Client: The target is a polyketide synthase from Cyanophyceae, possibly a single domain of it. The site is a mostly helical surface with adjoining loops, and the binder is an 88-residue minibinder.

Target sequence: MLETIADKIDQECHTEEAIQAWLVSHLAQRLEVDPEEIDIQEPFESYNLESADALILLGRLENYLGREISPTLLWNYPNIEALAERLAEDAND

Starting binder: LIPFASLRGMSPRRIAIEILRDLARYYKGKDERRRREALRVLEKVEEVSEEGIEREMEELYREAKREFSPAVAQVLMTILAMVRELMQ

Co-folded model of the target and the binder:
Amino acid sequence: MLETIADKIDQECHTEEAIQAWLVSHLAQRLEVDPEEIDIQEPFESYNLESADALILLGRLENYLGREISPTLLWNYPNIEALAERLAEDAND
Amino acid sequence: LIPFASLRGMSPRRIAIEILRDLARYYKGKDERRRREALRVLEKVEEVSEEGIEREMEELYREAKREFSPAVAQVLMTILAMVRELMQ
């Protein structure tokens, strides 16, 4: 069962589109706005997310993906579109 | 009050300090137990040198897993992961 879980995560559960939708939904909920107001190309910094908020959101994302995520990815992939693409690439290992 | 992007380029010790300050502010008026836990950790981190920060964060995380709120312990785990990566 263990190898099957890892394979399924790569194949079906955590596509780029799924990760992007997850991030849109959770950021919108955090900011108390409609998901339609989220621009996936807008830097996370522009939403005035404090560092504590970012780390709390990252912890939820780790739980969703079932794996640890380096917080420094947020520096190199500073918007939803870039981060989701990067995280989907990591899952294809 | 500090955006996560502004932490880029800071030393590992400075990053830990700034995140813990933000965490204490985040819980102010929301969860005073978690605020006090964050402030206790901050006090200890402020006593440590740049060279000692990784070992101190490991010890603080170990203590937090036993004695602190899971939410605070998880933030400490994340800070420790950042410190380890940056000190490689």

How do they meet?

Consultant: The binder uses its opening loop and its first and fourth helices. Every structure and binding outcome we discuss comes from computational prediction rather than measurement. Each trial alters the best design so far and is compared with it.

Client: Does R to L at position 8 weaken or strengthen the binder's association with the target?

Consultant: It is predicted to weaken it, so R8 stays. This loop arginine lies against the target's W75 and hydrogen bonds to its backbone and to N76. A leucine side chain cannot make those bonds, which may explain the loss, though the variant's placement is too uncertain to tell.

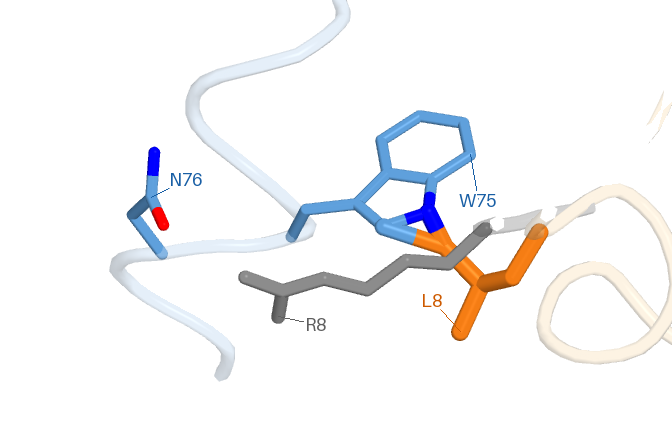
R to L at position 8 near target W75 and N76, with the old side chain gray, the new one orange and target residues blue. The close-ups each come from a single predicted structure, whose polar contacts are dashed; the discussion ignores those that don't recur across predictions.

Client: Is binding preserved, improved, or reduced following M to R at position 77?

Consultant: Improved, in the prediction, and R77 is carried forward. The methionine, on the fourth helix, only grazes the target's E62. Arginine forms salt bridges with both E62 and E68, so its long, positive side chain appears well matched to this acidic patch. The binder's Q74 also gains a hydrogen bond to target N63.

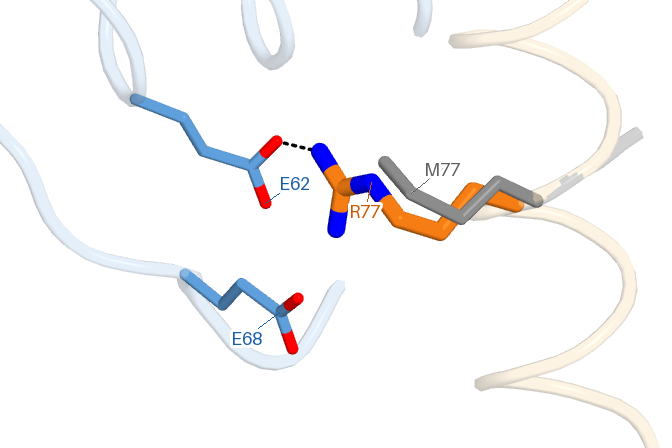
M to R at position 77, with target E62 and E68.

Client: Should F to N at position 4 bind worse than the best design so far?

Consultant: Yes, it is predicted to bind far worse, so F4 stays. From the opening loop, its ring nestles among the target's S51, A54, L55, L74 and W75. The asparagine variant has no reliable modelled arrangement, but a small polar amide is probably a poor filler for this largely hydrophobic site.

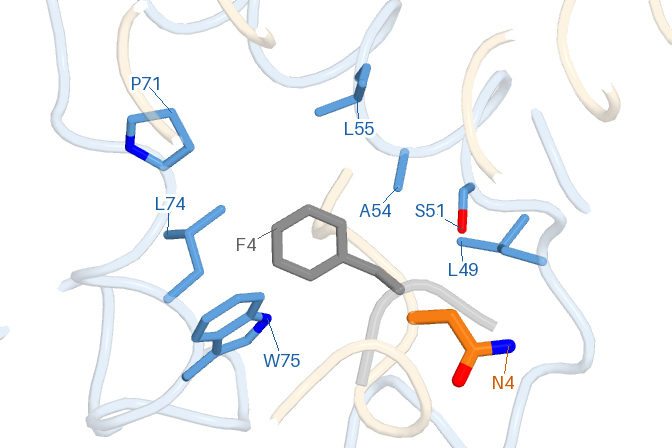
F to N at position 4, with target residues including A54, L55, L74 and W75.

Client: Does I to L at position 19 weaken or strengthen the association?

Consultant: It does neither, as modelled, and I19 is retained. Both side chains reach from the first helix to the target's L55. They share the same size and hydrophobic character, which probably lets either serve.

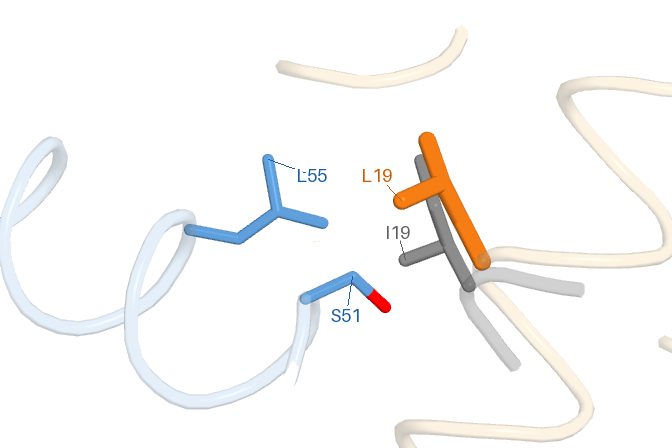
I to L at position 19, beside target S51 and L55.

Client: What happens to binding following A to E at position 71?

Consultant: It is predicted to improve, and E71 joins the design. Alanine on this part of the fourth helix has no consistent partner. Glutamate reaches the target's I56 and forms a salt bridge with R60. The likely benefit is twofold: its carbon stem covers a hydrophobic side chain while its tip meets an opposite charge.

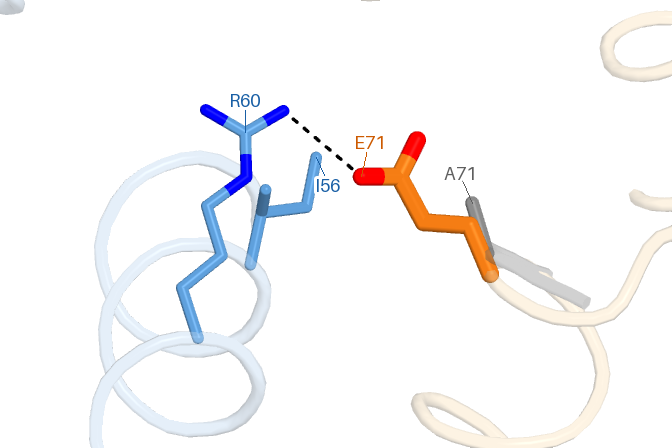
A to E at position 71, with target I56 and R60.

Client: Should we expect worse binding from P to N at position 3?

Consultant: No, predicted binding is about the same, and P3 remains. The loop proline only skims the target's L49, E50 and S51. Asparagine skims those and E45, so neither side chain seems to contribute much.

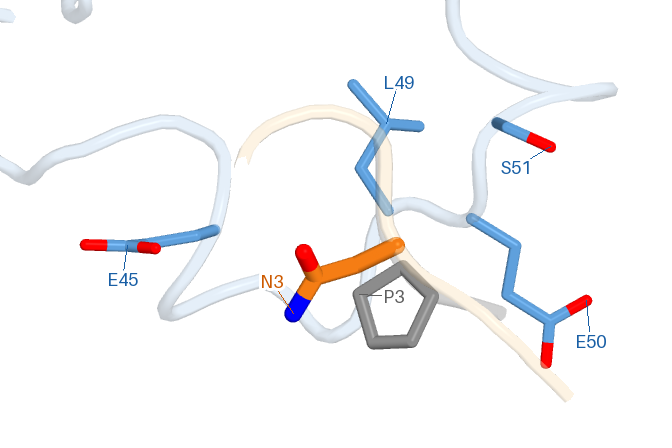
P to N at position 3, near target E45, L49, E50 and S51.

Client: Does A to K at position 5 weaken or strengthen the association?

Consultant: It weakens the computed association, so A5 stays. Both loop residues rest against the target's E45, but lysine forms no salt bridge with it. Elsewhere, the binder's Y26 loses its hydrogen bond and packing with target R30. Placing opposite charges near each other does not ensure a useful pair.

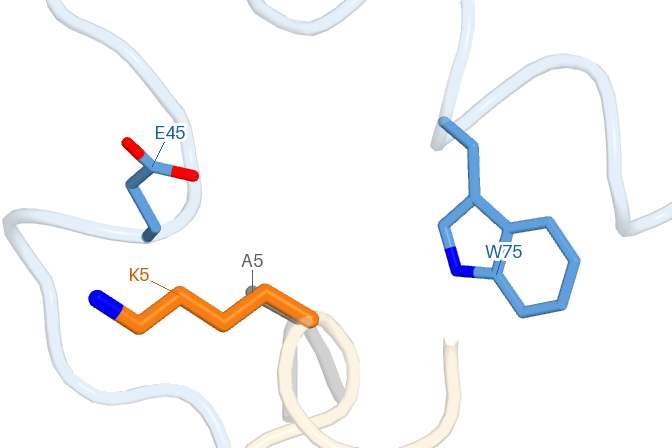
A to K at position 5, with target E45 and W75.

Client: Is binding preserved, improved, or reduced following A to Y at position 5 together with L to F at position 7?

Consultant: Greatly reduced, by prediction, and neither is kept. The new rings keep the old partners, target E45 and S51 respectively. However, the binder's I2 and F4 lose their backbone hydrogen bonds to target S51 and L49. Extra bulk may push the loop out of register, though this trial cannot say which substitution is responsible.

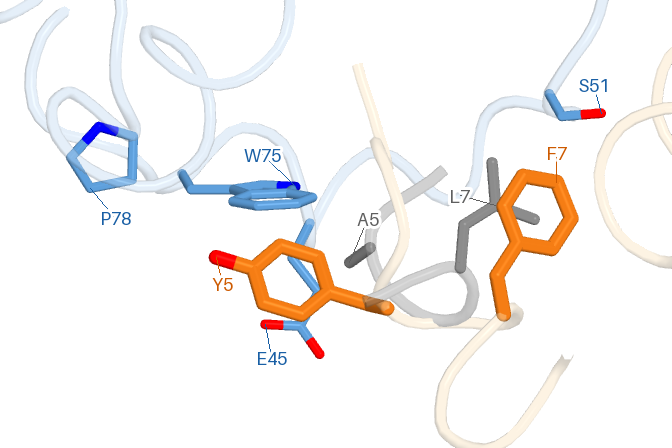
A to Y at position 5 and L to F at position 7, with target E45, S51, W75 and P78.

Client: Would M to R at position 82 bind worse than the best design so far?

Consultant: Yes, far worse in the model, so M82 stays. This fourth-helix methionine lies across the target's P71 and W75, whereas arginine keeps only W75. The binder's opening loop also shifts, losing its backbone bonds to target L49 and S51. A charged group seems ill suited to this nonpolar surface.

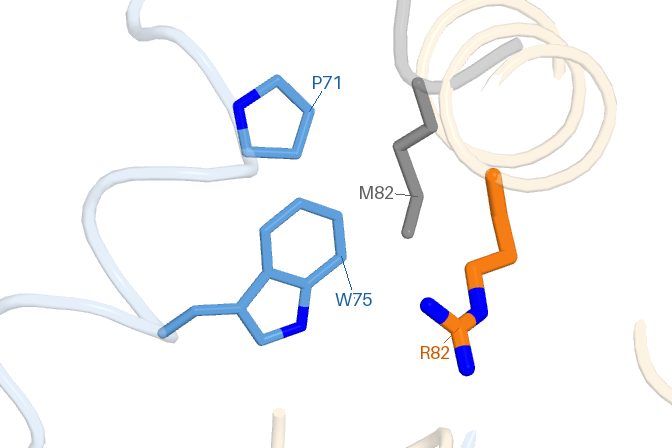
M to R at position 82, beside target P71 and W75.

Client: Do F to L at position 4 and A to G at position 5 together weaken or strengthen the association?

Consultant: They are expected to weaken it, and both are dropped. Leucine still meets the target's A54, L74 and W75, but loses S51 and L55, and its backbone bonds to W75 instead of L49. Glycine hardly reaches target E45. Reduced packing and a more flexible loop are both plausible causes, and the pairing leaves them unseparated.

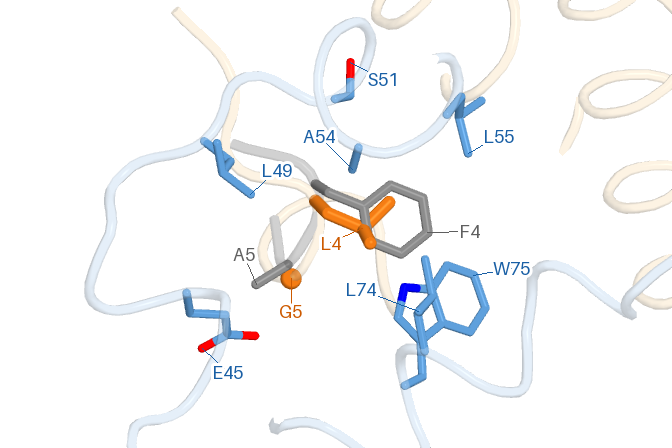
F to L at position 4 and A to G at position 5, with target residues including E45, A54, L55, L74 and W75.

Client: How does binding fare following I to F at position 19?

Consultant: Predicted binding falls sharply, so I19 stays. Phenylalanine keeps the contact with target L55 and adds S51, but the binder's I2 and F4 lose their hold on S51, and F4 its backbone bond to target L49. Since leucine is tolerated here, the larger ring probably crowds the opening loop.

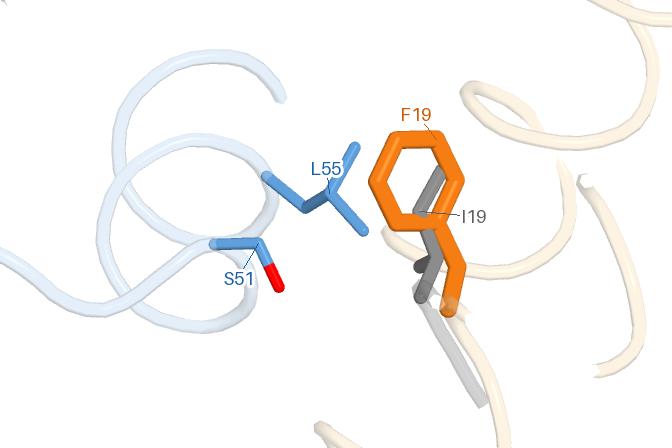
I to F at position 19, with target S51 and L55.

Client: In deciding what to keep, should I expect L to S at position 1 to bind worse?

Consultant: No, it is predicted to bind better, and S1 is carried forward. Leucine at the start of the chain simply leans on the target's E50. Serine keeps that contact and adds a hydrogen bond, suggesting that a hydroxyl suits the carboxylate better than a hydrocarbon does.

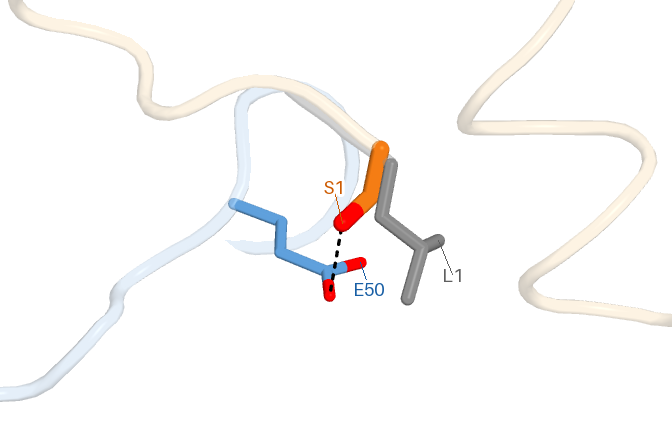
L to S at position 1, beside target E50.

Client: Does L to G at position 86 weaken or strengthen the association?

Consultant: Neither, according to the prediction, and L86 remains. Near the end of the fourth helix, leucine only brushes the target's W75, and glycine makes no lasting contact. The binder's E85 loses a hydrogen bond to target T72, apparently at little cost.

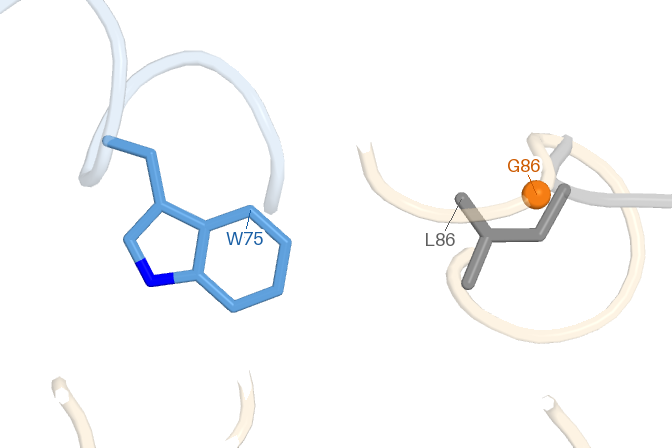
L to G at position 86, near target W75.

Client: Is binding preserved, improved, or reduced following K to E at position 28 plus T to L at position 78?

Consultant: Greatly improved, as computed, and both are kept. On the fourth helix, threonine touches the target's L55 and P71, while leucine also reaches L58. The binder's F4 gains contact with target P71 too. Position 28, in a loop, has no stable target contact with either side chain. Fuller hydrophobic packing at 78 is a plausible explanation, but neither substitution is tested alone.

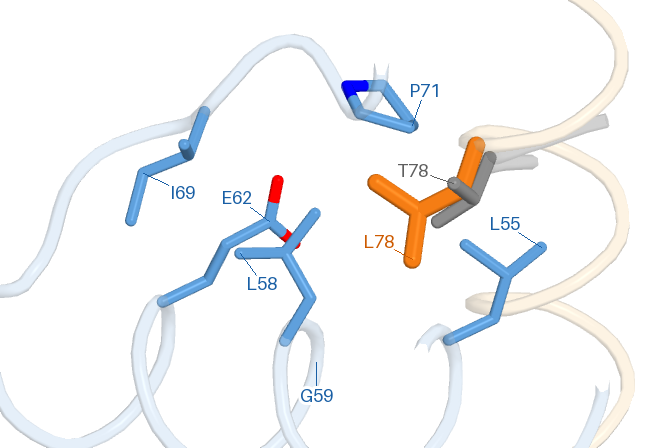
T to L at position 78, with target residues including L55, L58 and P71.

Client: Should P to S at position 3 with F to M at position 68 bind worse?

Consultant: No, the prediction is about the same, and neither is adopted. Serine, like proline, has only glancing contact with the target's L49, E50 and S51. The binder's loop position 68 has no regular partner on the target before or after.

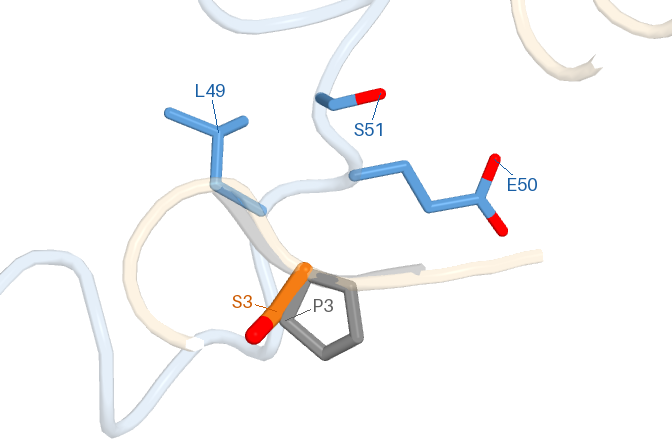
P to S at position 3, near target L49, E50 and S51.

Client: Does V to L at position 75 weaken or strengthen the association?

Consultant: It does neither in the model, so V75 stays. Valine on the fourth helix touches the target's L55, and leucine extends to I56 as well. Meanwhile, the binder's E71 loses contact with I56, its Y26 with target D53, and its D22 a hydrogen bond to the backbone of target S51. The gain and losses may cancel.

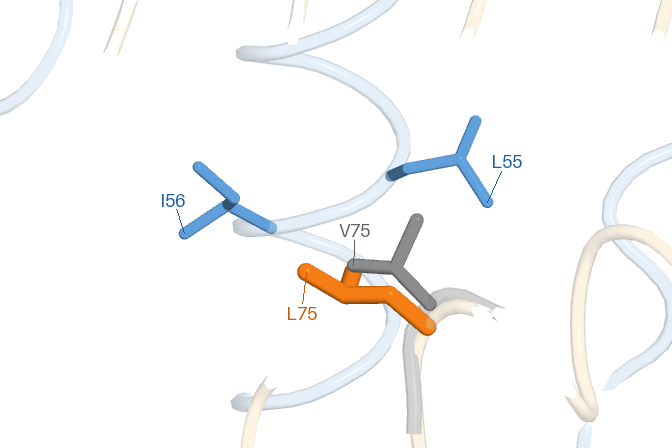
V to L at position 75, with target L55 and I56.

Client: Is binding preserved, improved, or reduced following Q to N at position 74 and L to Y at position 78?

Consultant: Reduced, by prediction, so Q74 and L78 remain. Glutamine hydrogen bonds to the target's E62, N63 and the backbone of G59, and the shorter asparagine loses those bonds. Tyrosine keeps leucine's partners and adds hydrogen bonds to target G59 and E62, while the binder's V75 loses target L55. The new bonds apparently fail to compensate, but either substitution could be at fault.

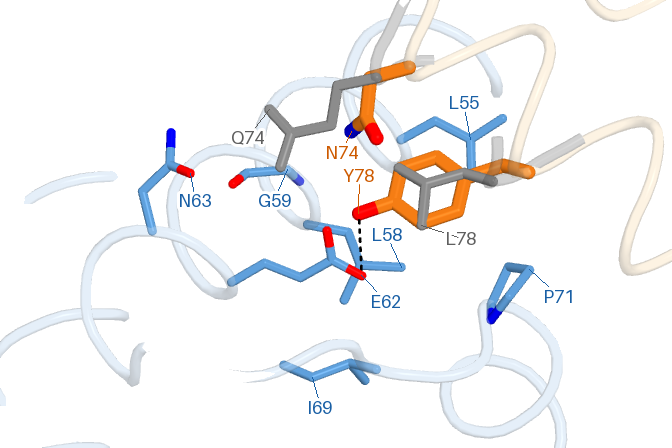
Q to N at position 74 and L to Y at position 78, with target residues including L55, L58, G59, E62 and N63.

Client: Which design is best overall?

Consultant: The one carrying L to S at position 1, K to E at position 28, A to E at position 71, M to R at position 77 and T to L at position 78. It is predicted to bind far better than the start, and its interface is modelled with confidence.

Final binder: SIPFASLRGMSPRRIAIEILRDLARYYEGKDERRRREALRVLEKVEEVSEEGIEREMEELYREAKREFSPEVAQVLRLILAMVRELMQ

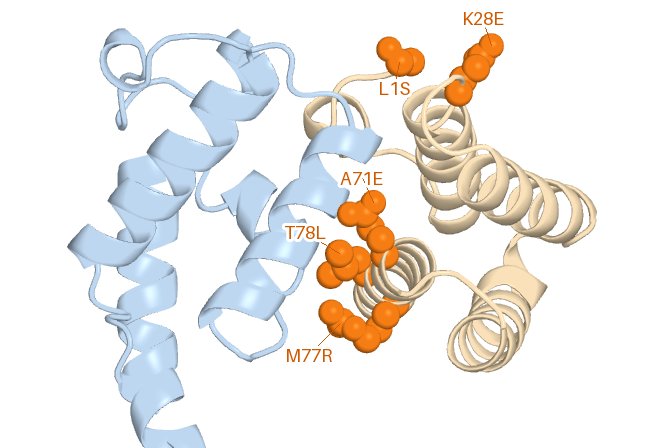
The final complex, with the target pale blue, the binder pale orange and side chains that differ from the start as orange spheres.

Client: What does this target want from a binder?

Consultant: The predictions favor hydrophobic cover over the target's L55, L58, P71, L74 and W75. In the binder, that means an aromatic F4, isoleucine or leucine at 19, methionine at 82 and probably leucine at 78.

Around that center, they favor polar side chains that reach a partner: binder S1 for target E50, R8 for target W75 and N76, E71 for target R60, R77 for target E62 and E68, and probably Q74 for target G59, E62 and N63. Binder positions 3, 75 and 86 tolerate the substitutions tried.

They disfavor asparagine at 4, leucine at 8, lysine at 5 and arginine at 82, along with added rings in or beside the opening loop. That loop's backbone bonds to target L49 and S51 appear worth protecting, since several of the largest predicted drops in binding accompany their loss.